# Design review: a nanobody against a PVC-group ATP-binding protein

The target was an ATP-binding protein from the PVC group of bacteria, and the sequence used may be a single domain of it. The site was a largely helical surface of mixed hydrophobic and charged residues, with an adjoining loop.

Target sequence: MSTEPSKVFEKRFQNRLAELGHATEEAMHFIEENGIRGQAVYAVNLAIEEMATNILKYGYDDDAAHEIFLRMELYVGHLVVVLEDDGHEFNPLDAPAPNVSLSAEKRELGGLGICLVRKFAEQMRYERLNGRNRLTITIRC

Starting nanobody (VHH): EVQLVESGGGLVQAGGSLRLSCVASGIELGNYLNAWYRQPPGNERDWVATINRYGSEEADSVKGRFTVSRDNAKNTLYLQMNSLEPEDTATYYCWDDDNRIWGQGTLVTVSS

Computed backbone of the complex, before any changes:
């Protein structure tokens, strides 16, 4: 019981903004139905939106449809969010932290959305396996 | 040319209010995350507030006093700052996550 999720959400969607919007809405519905409240709700939304948007912007060089996989696992005291794609290798944990000693233009490559997700997440892990990026985000709830 | 331009900063007494604006040009706000950060003198840039298409959040230190909002018709991000305290003194920057750019900042000085 304690080592397995009590509830699981899964969604596959194409790398398009409208598709991301629908998947996010469904994911947030799952969060509400399972009684998650407070800052955790914002954190889950931010994690999905910012990380999936990065896949949309940086994952592919073409205009073809590509599939993104979203999974959420609910445990006692925390939620695990998993995003997977088969795009270009990109580890968001390599993004630089905000630094005010440099001009804003020189730091633009770091992505402050990623930094905000790291601020609210309990843990983030990245792995590249079998041609797929997998990002795992743990959020206290 | 793509840029963000903050305005509305200045000198204000403790307890006062200011409304900051960030006007975007060359890009369209509204589909992605926008944020306000601030850099107090001699310190690192610190998160103040975020807004995306699903909601907004303000940092605990300013919650209830500051409100982030966005007007898509005017392509402008706002920060309404009420009940200002000397600790709010900083240069305030807006951020657009889609294009990964900062504005140049607007200075807010809160006198005791």
């Amino acid at each position: 019981m304690s080592t397995e999720p009590s509830k699981v959400f899964e969604k596959r969607f194409q790398n398009r903004l409208a598709e991301l919007g629908h998947a996010t809405e469904e994911a947030m519905h799952f969060i509400e139905e399972n009684g998650i409240r407070g800052q955790a709700v914002y954190a889950v939304n931010l994690a999905i939106e910012e990380m999936a948007t990065n896949i949309l912007k940086y994952g592919y060089d073409d205009d073809a449809a590509h599939e993104i996989f979203l999974r959420m696992e609910l445990y006692v005291g925390h939620l695990v969010v998993v995003l997977e794609d088969d795009g270009h290798e990109f580890n968001p944990l390599d993004a630089p932290a905000p630094n005010v000693s440099l001009s804003a233009e020189k730091r633009e490559l770091g992505g402050l959305g990623i930094c905000l997700v790291r601020k609210f997440a309990e843990q983030m892990r990245y792995e590249r396996l079998n041609g797929r990026n997998r990002l795992t985000i743990t959020i206290r709830c | 040319e793509v840029q963000l331009v903050e305005s509305g900063g200045g000198l204000v007494q403790a307890g006062g209010s200011l409304r900051l604006s960030c006007v975007a040009s060359g890009i369209e706000l509204g589909n992605y995350l926008n944020a306000w950060y601030r850099q107090p003198p001699g310190n690192e840039r610190d998160w103040v507030a975020t807004i995306n298409r699903y909601g907004s959040e303000e940092a605990d230190s300013v919650k209830g006093r500051f409100t982030v909002s966005r007007d898509n018709a005017k392509n402008t991000l706002y920060l309404q700052m009420n009940s200002l305290e000397p600790e709010d003194t900083a240069t305030y920057y807006c951020w657009d996550d889609d294009n990964r750019i900062w504005g140049q900042g607007t200075l807010v000085t809160v006198s005791s």

Both chains are numbered sequentially, so nanobody positions follow no antibody numbering scheme. All structures and binding changes here were computed, not measured. Each mutant was built on and compared with the reference, meaning the best design up to that point.

In the starting model, the nanobody's framework residues Tyr37 and Trp102 lay against target Leu112, and its Trp47 covered target Leu116, Lys119 and Phe120. CDR2 faced target Tyr42 and Asn45, while CDR3 reached target Glu50, Lys57 and Tyr58.

## N52E+R100Y

The N52E+R100Y mutant was predicted to bind the target worse than the reference. In CDR2, Asn52 had hydrogen-bonded to target Asn45. In CDR3, Arg100 had hydrogen-bonded to target Asn54 and Tyr58 and touched Gly111, although it sat close to the like charge of Lys57. The mutant could not be placed reliably on the target, so its new contacts were unknown, and the loss could not be assigned to either mutation.

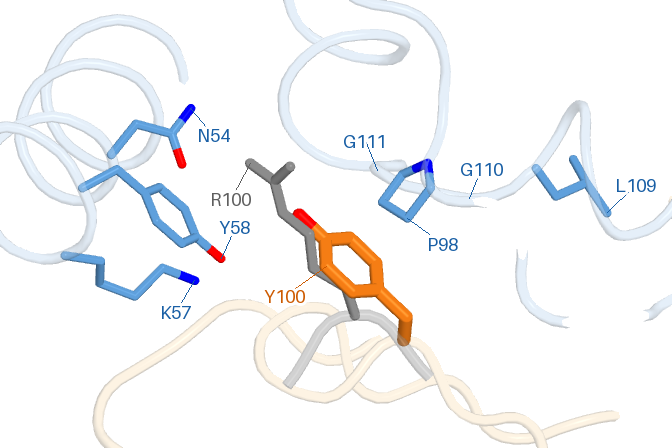
R100Y near target Asn54, Lys57 and Tyr58, with the old side chain in gray, the new one in orange and target residues in blue. Throughout, dashed lines are the polar contacts of just the one model drawn; the text counts only contacts that most of the models share.

## N52D

For N52D, the computed verdict was a loss. Aspartate has nearly the shape of asparagine, but it carries a negative charge and lacks the amide's hydrogen-bond donor. No dependable pose emerged. One inference is that a charge was poorly tolerated beside target Asn45, with the acidic Glu49 nearby.

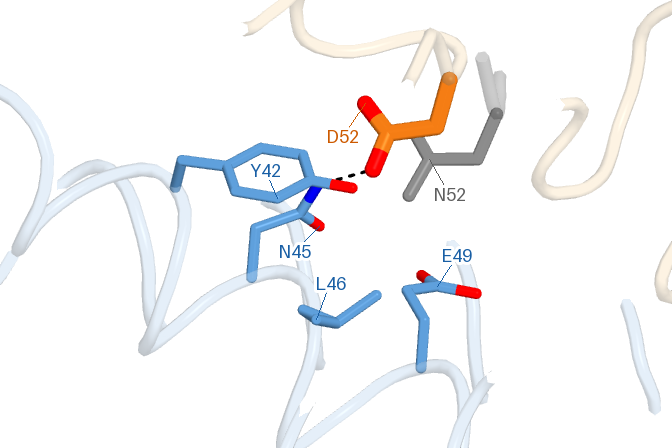
N52D with target Tyr42, Asn45, Leu46 and Glu49.

## R53M

After R53M, the nanobody was expected to hold the target more loosely than the reference did. Arg53, in CDR2, had made no consistent contact, and the mutant's placement was uncertain, so contacts did not explain the result. Methionine keeps a long, flexible chain but removes the positive charge, which may have mattered near target Glu49.

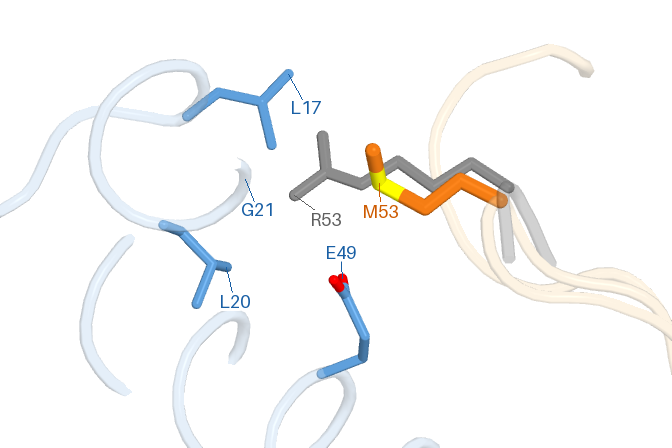
R53M laid onto the reference pose, with target Leu17, Leu20, Gly21 and Glu49.

## Y54W

The Y54W mutant showed essentially unchanged predicted binding. Tyr54, in CDR2, had rested against target Asn45. The larger tryptophan spread over target Thr24, Glu25, Met28, Asn45 and Glu49, and hydrogen-bonded to Glu49. The pose shifted as well: nanobody Asp98 gained a salt bridge to target Lys57, while nanobody Arg100 lost its hydrogen bond to target Asn54. The gains and losses may have cancelled, and the mutation was not kept.

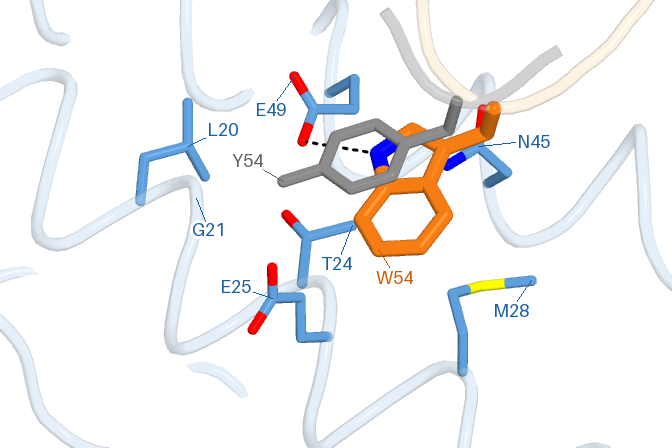
Y54W with target Thr24, Glu25, Met28, Asn45 and Glu49.

## E57M

With E57M, the prediction was that the nanobody bound about as well as before. Glu57, in CDR2, had lain against target Tyr42. Methionine kept that contact and extended to target Gln39 and Phe120, as suits a flexible nonpolar chain among aromatic rings, and nanobody Leu33 also met Tyr42. In CDR3, however, the Asp98 backbone lost its hydrogen bond to target Lys57, and Arg100 lost its bond to target Asn54. The starting design remained the reference.

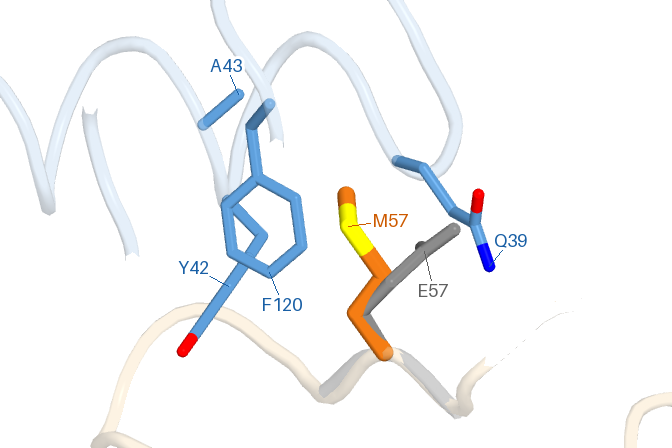
E57M with target Gln39, Tyr42 and Phe120, the old nanobody laid onto the new pose.

## W95V

W95V came out as a predicted loss. Trp95, at the base of CDR3, had covered target Gly111 and Leu112, joining nanobody Tyr37 and Trp102 in an aromatic cluster around that leucine. The valine mutant had no well-defined pose. Valine is hydrophobic but far smaller, so it probably left part of Leu112 uncovered.

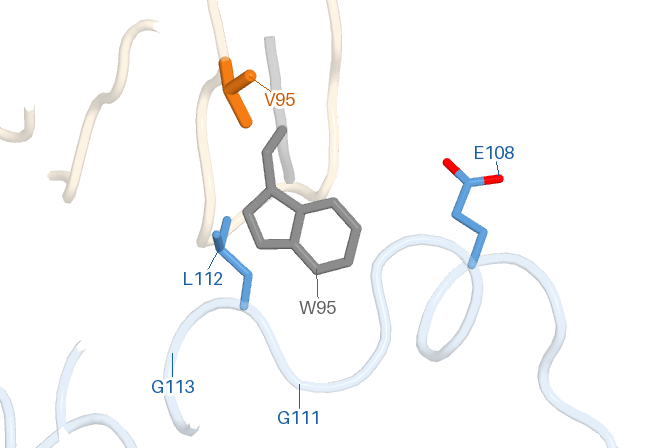
W95V with target Gly111, Leu112 and Gly113.

## L33W+N99K

After L33W+N99K, the modelled grip on the target was about as tight as that of the reference. Leu33, in CDR1, had contacted target Leu46 and Leu116. Tryptophan retained these contacts and added packing and a hydrogen bond with target Glu50, while nanobody Tyr54 picked up target Val41. Position 99, in CDR3, had no persistent contact as either asparagine or lysine. There appeared to be room for a larger ring at position 33, but the pair brought no net benefit and was dropped.

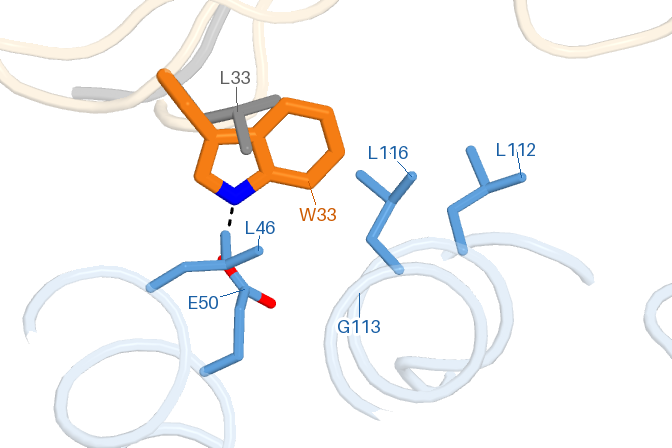
L33W with target Leu46, Glu50 and Leu116, the old nanobody laid onto the new pose.

## N52H

The N52H mutant showed reduced binding in the model. Histidine can donate and accept hydrogen bonds, so in principle it could have preserved the link from Asn52 to target Asn45, but the mutant found no convincing position on the target. Its ring may have been too bulky or too polar for the space beside target Tyr42 and Leu46.

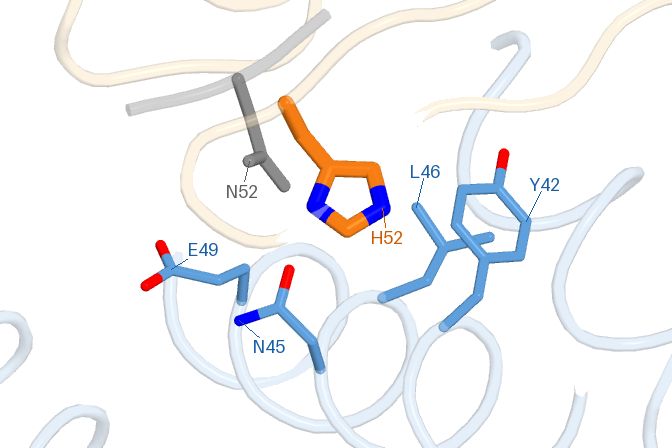
N52H with target Tyr42, Asn45, Leu46 and Glu49.

## Y32G+Y54Q

The Y32G+Y54Q mutant was expected to bind worse. Tyr32, in CDR1, had only grazed target Leu17, and nanobody Tyr54 had leaned on target Asn45. The mutations removed both rings, and the pose became uncertain. Lost aromatic surface or a glycine-loosened CDR1 could have been responsible, but the effects could not be separated.

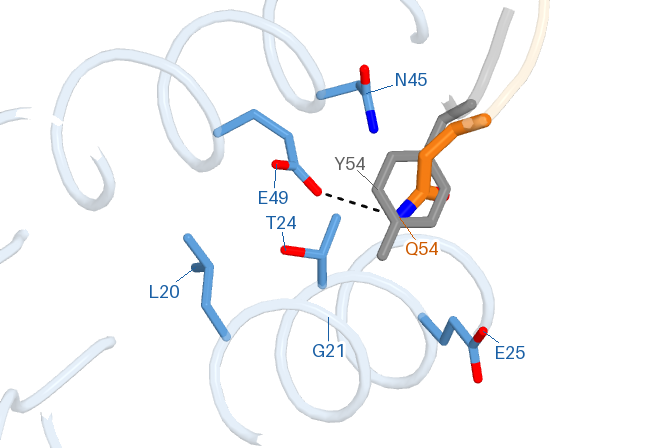
Y54Q with target Thr24, Glu25, Asn45 and Glu49.

## R53Q

The calculation judged R53Q a loss. Glutamine is polar and can hydrogen-bond, but it is neutral and shorter than arginine. With no lasting contact for Arg53 and no trustworthy pose for the mutant, the structures offered no explanation. Taken with R53M, the result suggested that the charge mattered, since neither a polar nor a nonpolar neutral chain could stand in.

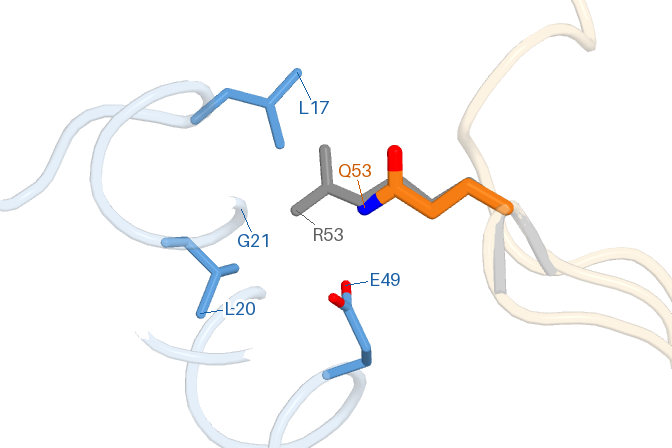
R53Q laid onto the reference pose, with target Leu17, Leu20, Gly21 and Glu49.

## N52V

After N52V, the nanobody was predicted to hold the target more tightly than the reference did. Valine gave up the side-chain hydrogen bond to target Asn45 and instead nestled against Tyr42 and Asn45. The backbones of nanobody Arg53 and Tyr54 now hydrogen-bonded to Asn45, and nanobody Tyr32 settled onto target Leu17.

A compact, nonpolar side chain apparently let CDR2 seat itself so that its main chain satisfied Asn45. That reading also fitted the poorer results with the charged aspartate and glutamate and the bulkier histidine. This mutant became the reference.

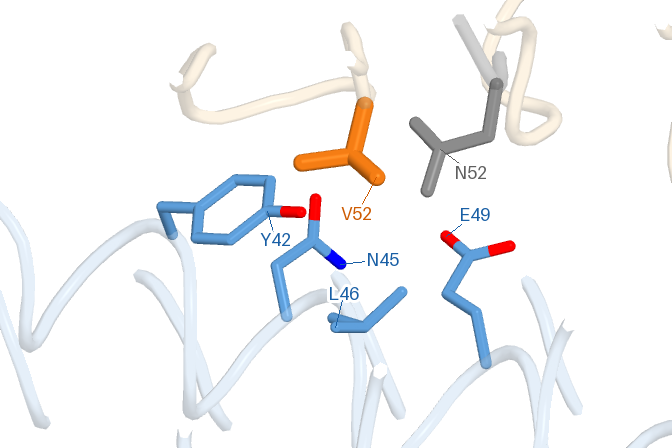
N52V with target Tyr42, Asn45, Leu46 and Glu49.

## E57V

The E57V mutant showed weaker predicted binding. In the new reference, nanobody Glu57 hydrogen-bonded to target Gln39 and lay along Gln39, Tyr42 and Phe120. Valine still touched the aromatic residues but lost Gln39 altogether. Methionine had reached Gln39 and been neutral in the earlier background, so length seemed more important here than charge. Glu57 stayed.

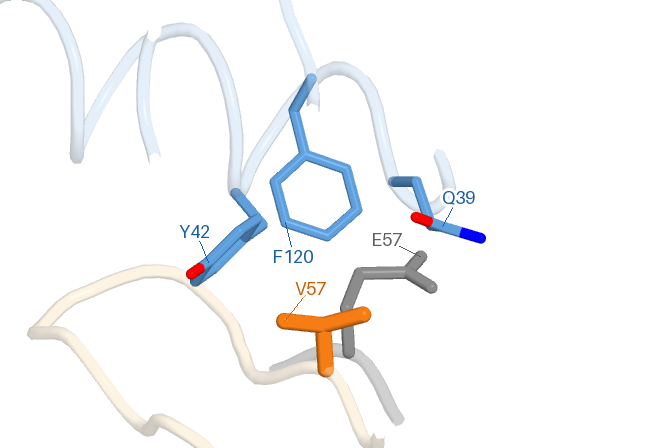
E57V with target Gln39, Tyr42 and Phe120.

## D97I+D98I

For D97I+D98I, the prediction was far worse binding. In CDR3, Asp97 had sat close to the like-charged target Glu50, while Asp98 had engaged target Lys57 through a backbone hydrogen bond and a salt bridge. The isoleucines removed the apparent repulsion along with the salt bridge, and no reliable complex was obtained. Adjacent beta-branched residues may have distorted the loop, or an aspartate may have been supporting its shape. Neither mutation could be blamed individually.

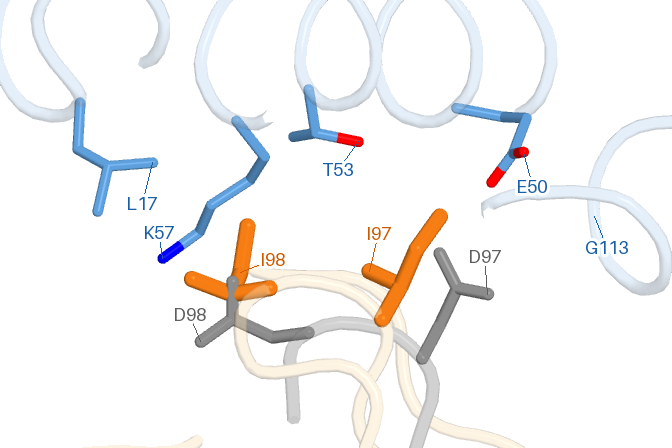
D97I+D98I with target Leu17, Glu50, Thr53 and Lys57.

## R53V

The modelled outcome for R53V was a loss. In the Val52 reference, nanobody Arg53 was well engaged: it formed a salt bridge with target Glu49, hydrogen-bonded to the backbone of Gly21 and lay against Thr24. Valine kept only the backbone hydrogen bond to target Asn45, which needs no particular side chain. Every replacement for Arg53 had now fared worse, consistent with a need for a long, positive residue facing this acidic patch.

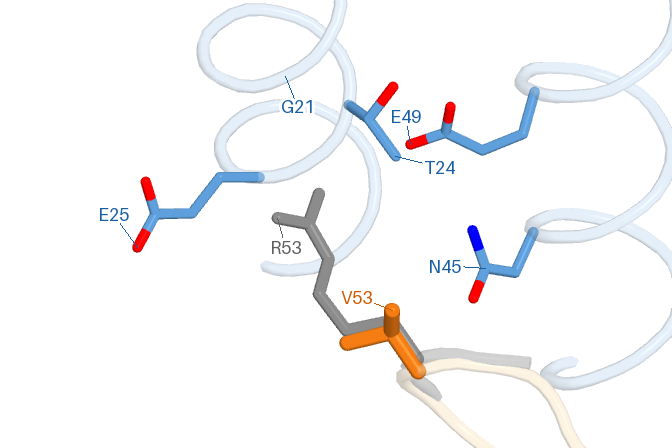
R53V with target Gly21, Thr24, Asn45 and Glu49.

## R100E

After R100E, the nanobody was expected to hold the target far more tightly than the reference did. Arg100 had hydrogen-bonded to target Asn54 and touched Glu108 and Gly110. Glutamate instead hydrogen-bonded to target Tyr58 and the backbone of Gly110. Elsewhere, nanobody Arg53 gained a salt bridge to target Glu25, and the Asp97 backbone bonded to target Lys57, although Asp98 lost its salt bridge to that lysine.

The charge reversal probably suited a spot flanked by Lys57, where arginine had faced a like charge in the starting model. A carboxylate is also a good acceptor for a tyrosine hydroxyl and a backbone amide. R100E was carried forward alongside N52V.

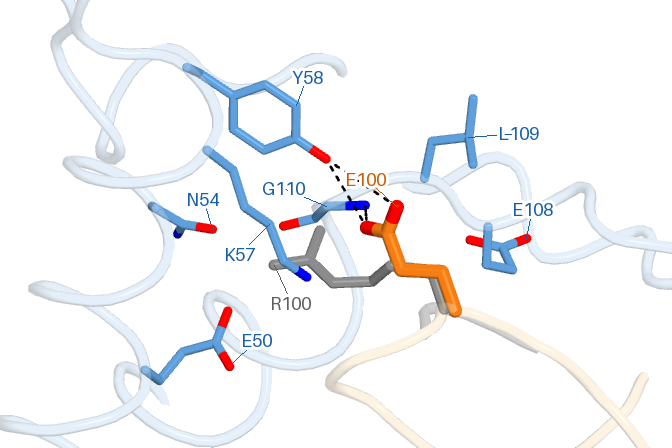
R100E with target Asn54, Lys57, Tyr58, Glu108 and Gly110.

## N31G+D98L

The N31G+D98L mutant showed improved predicted binding. Position 31, in CDR1, only brushed target Glu49 before and after. At position 98, aspartate had been contributing just a backbone hydrogen bond to target Lys57. Leucine preserved it and added side-chain contact with target Leu17 and Thr53, while nanobody Tyr32 gained a hydrogen bond to the backbone of Leu17.

The new hydrophobic contact was a plausible source of the gain, but glycine could also have helped by letting neighbouring Tyr32 adjust. Both mutations entered the reference.

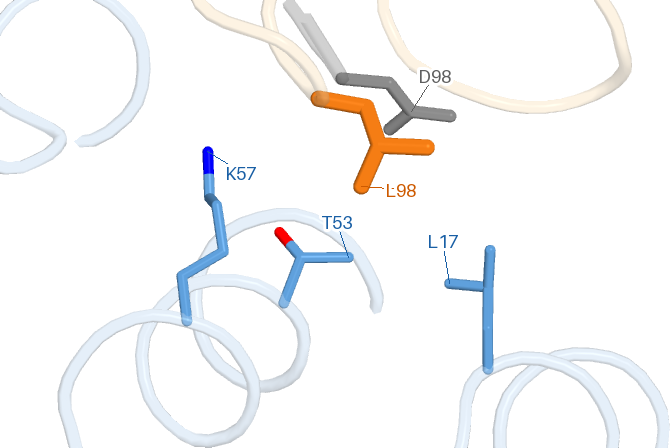
D98L with target Leu17, Thr53 and Lys57.

## L98A

L98A was predicted to bind far worse. Alanine lost target Leu17, made only glancing contact with Thr53 and Lys57, and no longer formed the backbone hydrogen bond to Lys57. Nanobody Glu100 also lost its bond to the backbone of target Gly110. This single mutation showed that the leucine side chain mattered in the model, probably as an anchor for the rest of CDR3, though it did not establish what N31G had contributed. Leu98 was retained.

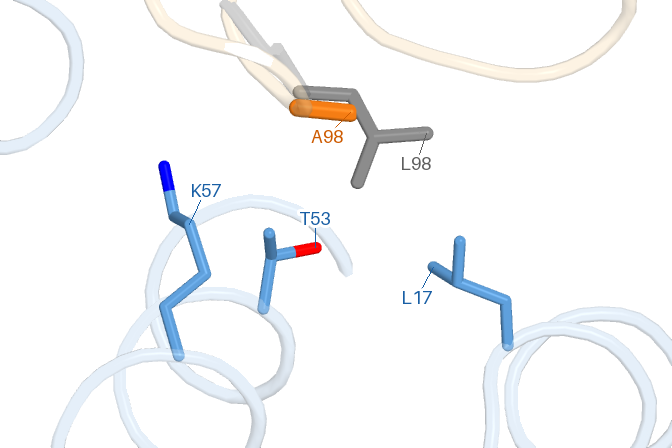
L98A with target Leu17, Thr53 and Lys57.

## The final design

The best design was N31G+N52V+D98L+R100E, which was predicted to bind far better than the starting nanobody.

Final sequence: EVQLVESGGGLVQAGGSLRLSCVASGIELGGYLNAWYRQPPGNERDWVATIVRYGSEEADSVKGRFTVSRDNAKNTLYLQMNSLEPEDTATYYCWDDLNEIWGQGTLVTVSS

Its interface was modelled with confidence. In this complex, nanobody Val52 also reached target Leu46, and nanobody Glu100 formed a salt bridge with target Lys57.

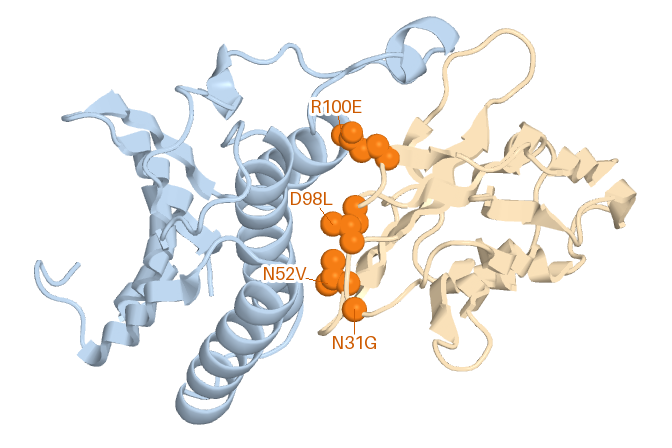
The final complex, with the target in pale blue, the nanobody in pale orange and the side chains that differ from the start as orange spheres.

## What the target wants from a binder

The predictions favored aromatic cover for the target's hydrophobic patch: nanobody Tyr37, Trp95 and Trp102 around target Leu112, and Trp47 over target Leu116, Lys119 and Phe120. Of these, only Trp95 was tested.

In CDR2, they favored a small nonpolar residue at position 52, with the following backbone bonded to target Asn45, and arginine at 53 for target Glu25 and Glu49. Position 54 accepted either tyrosine or tryptophan, and position 57 suited a chain long enough to reach target Gln39. In CDR3, they favored leucine at 98 against target Leu17 and Thr53, and glutamate at 100 beside target Lys57, Tyr58 and Gly110.

The predictions argued against charge or bulk at nanobody position 52, neutral residues at 53, and shrinking the side chains at 57, 95 or 98. Paired isoleucines at 97 and 98 were strongly disfavored, as was arginine relative to glutamate at 100. Larger side chains at 33 and 54 added contacts without a predicted gain, so extra contact alone was a poor guide.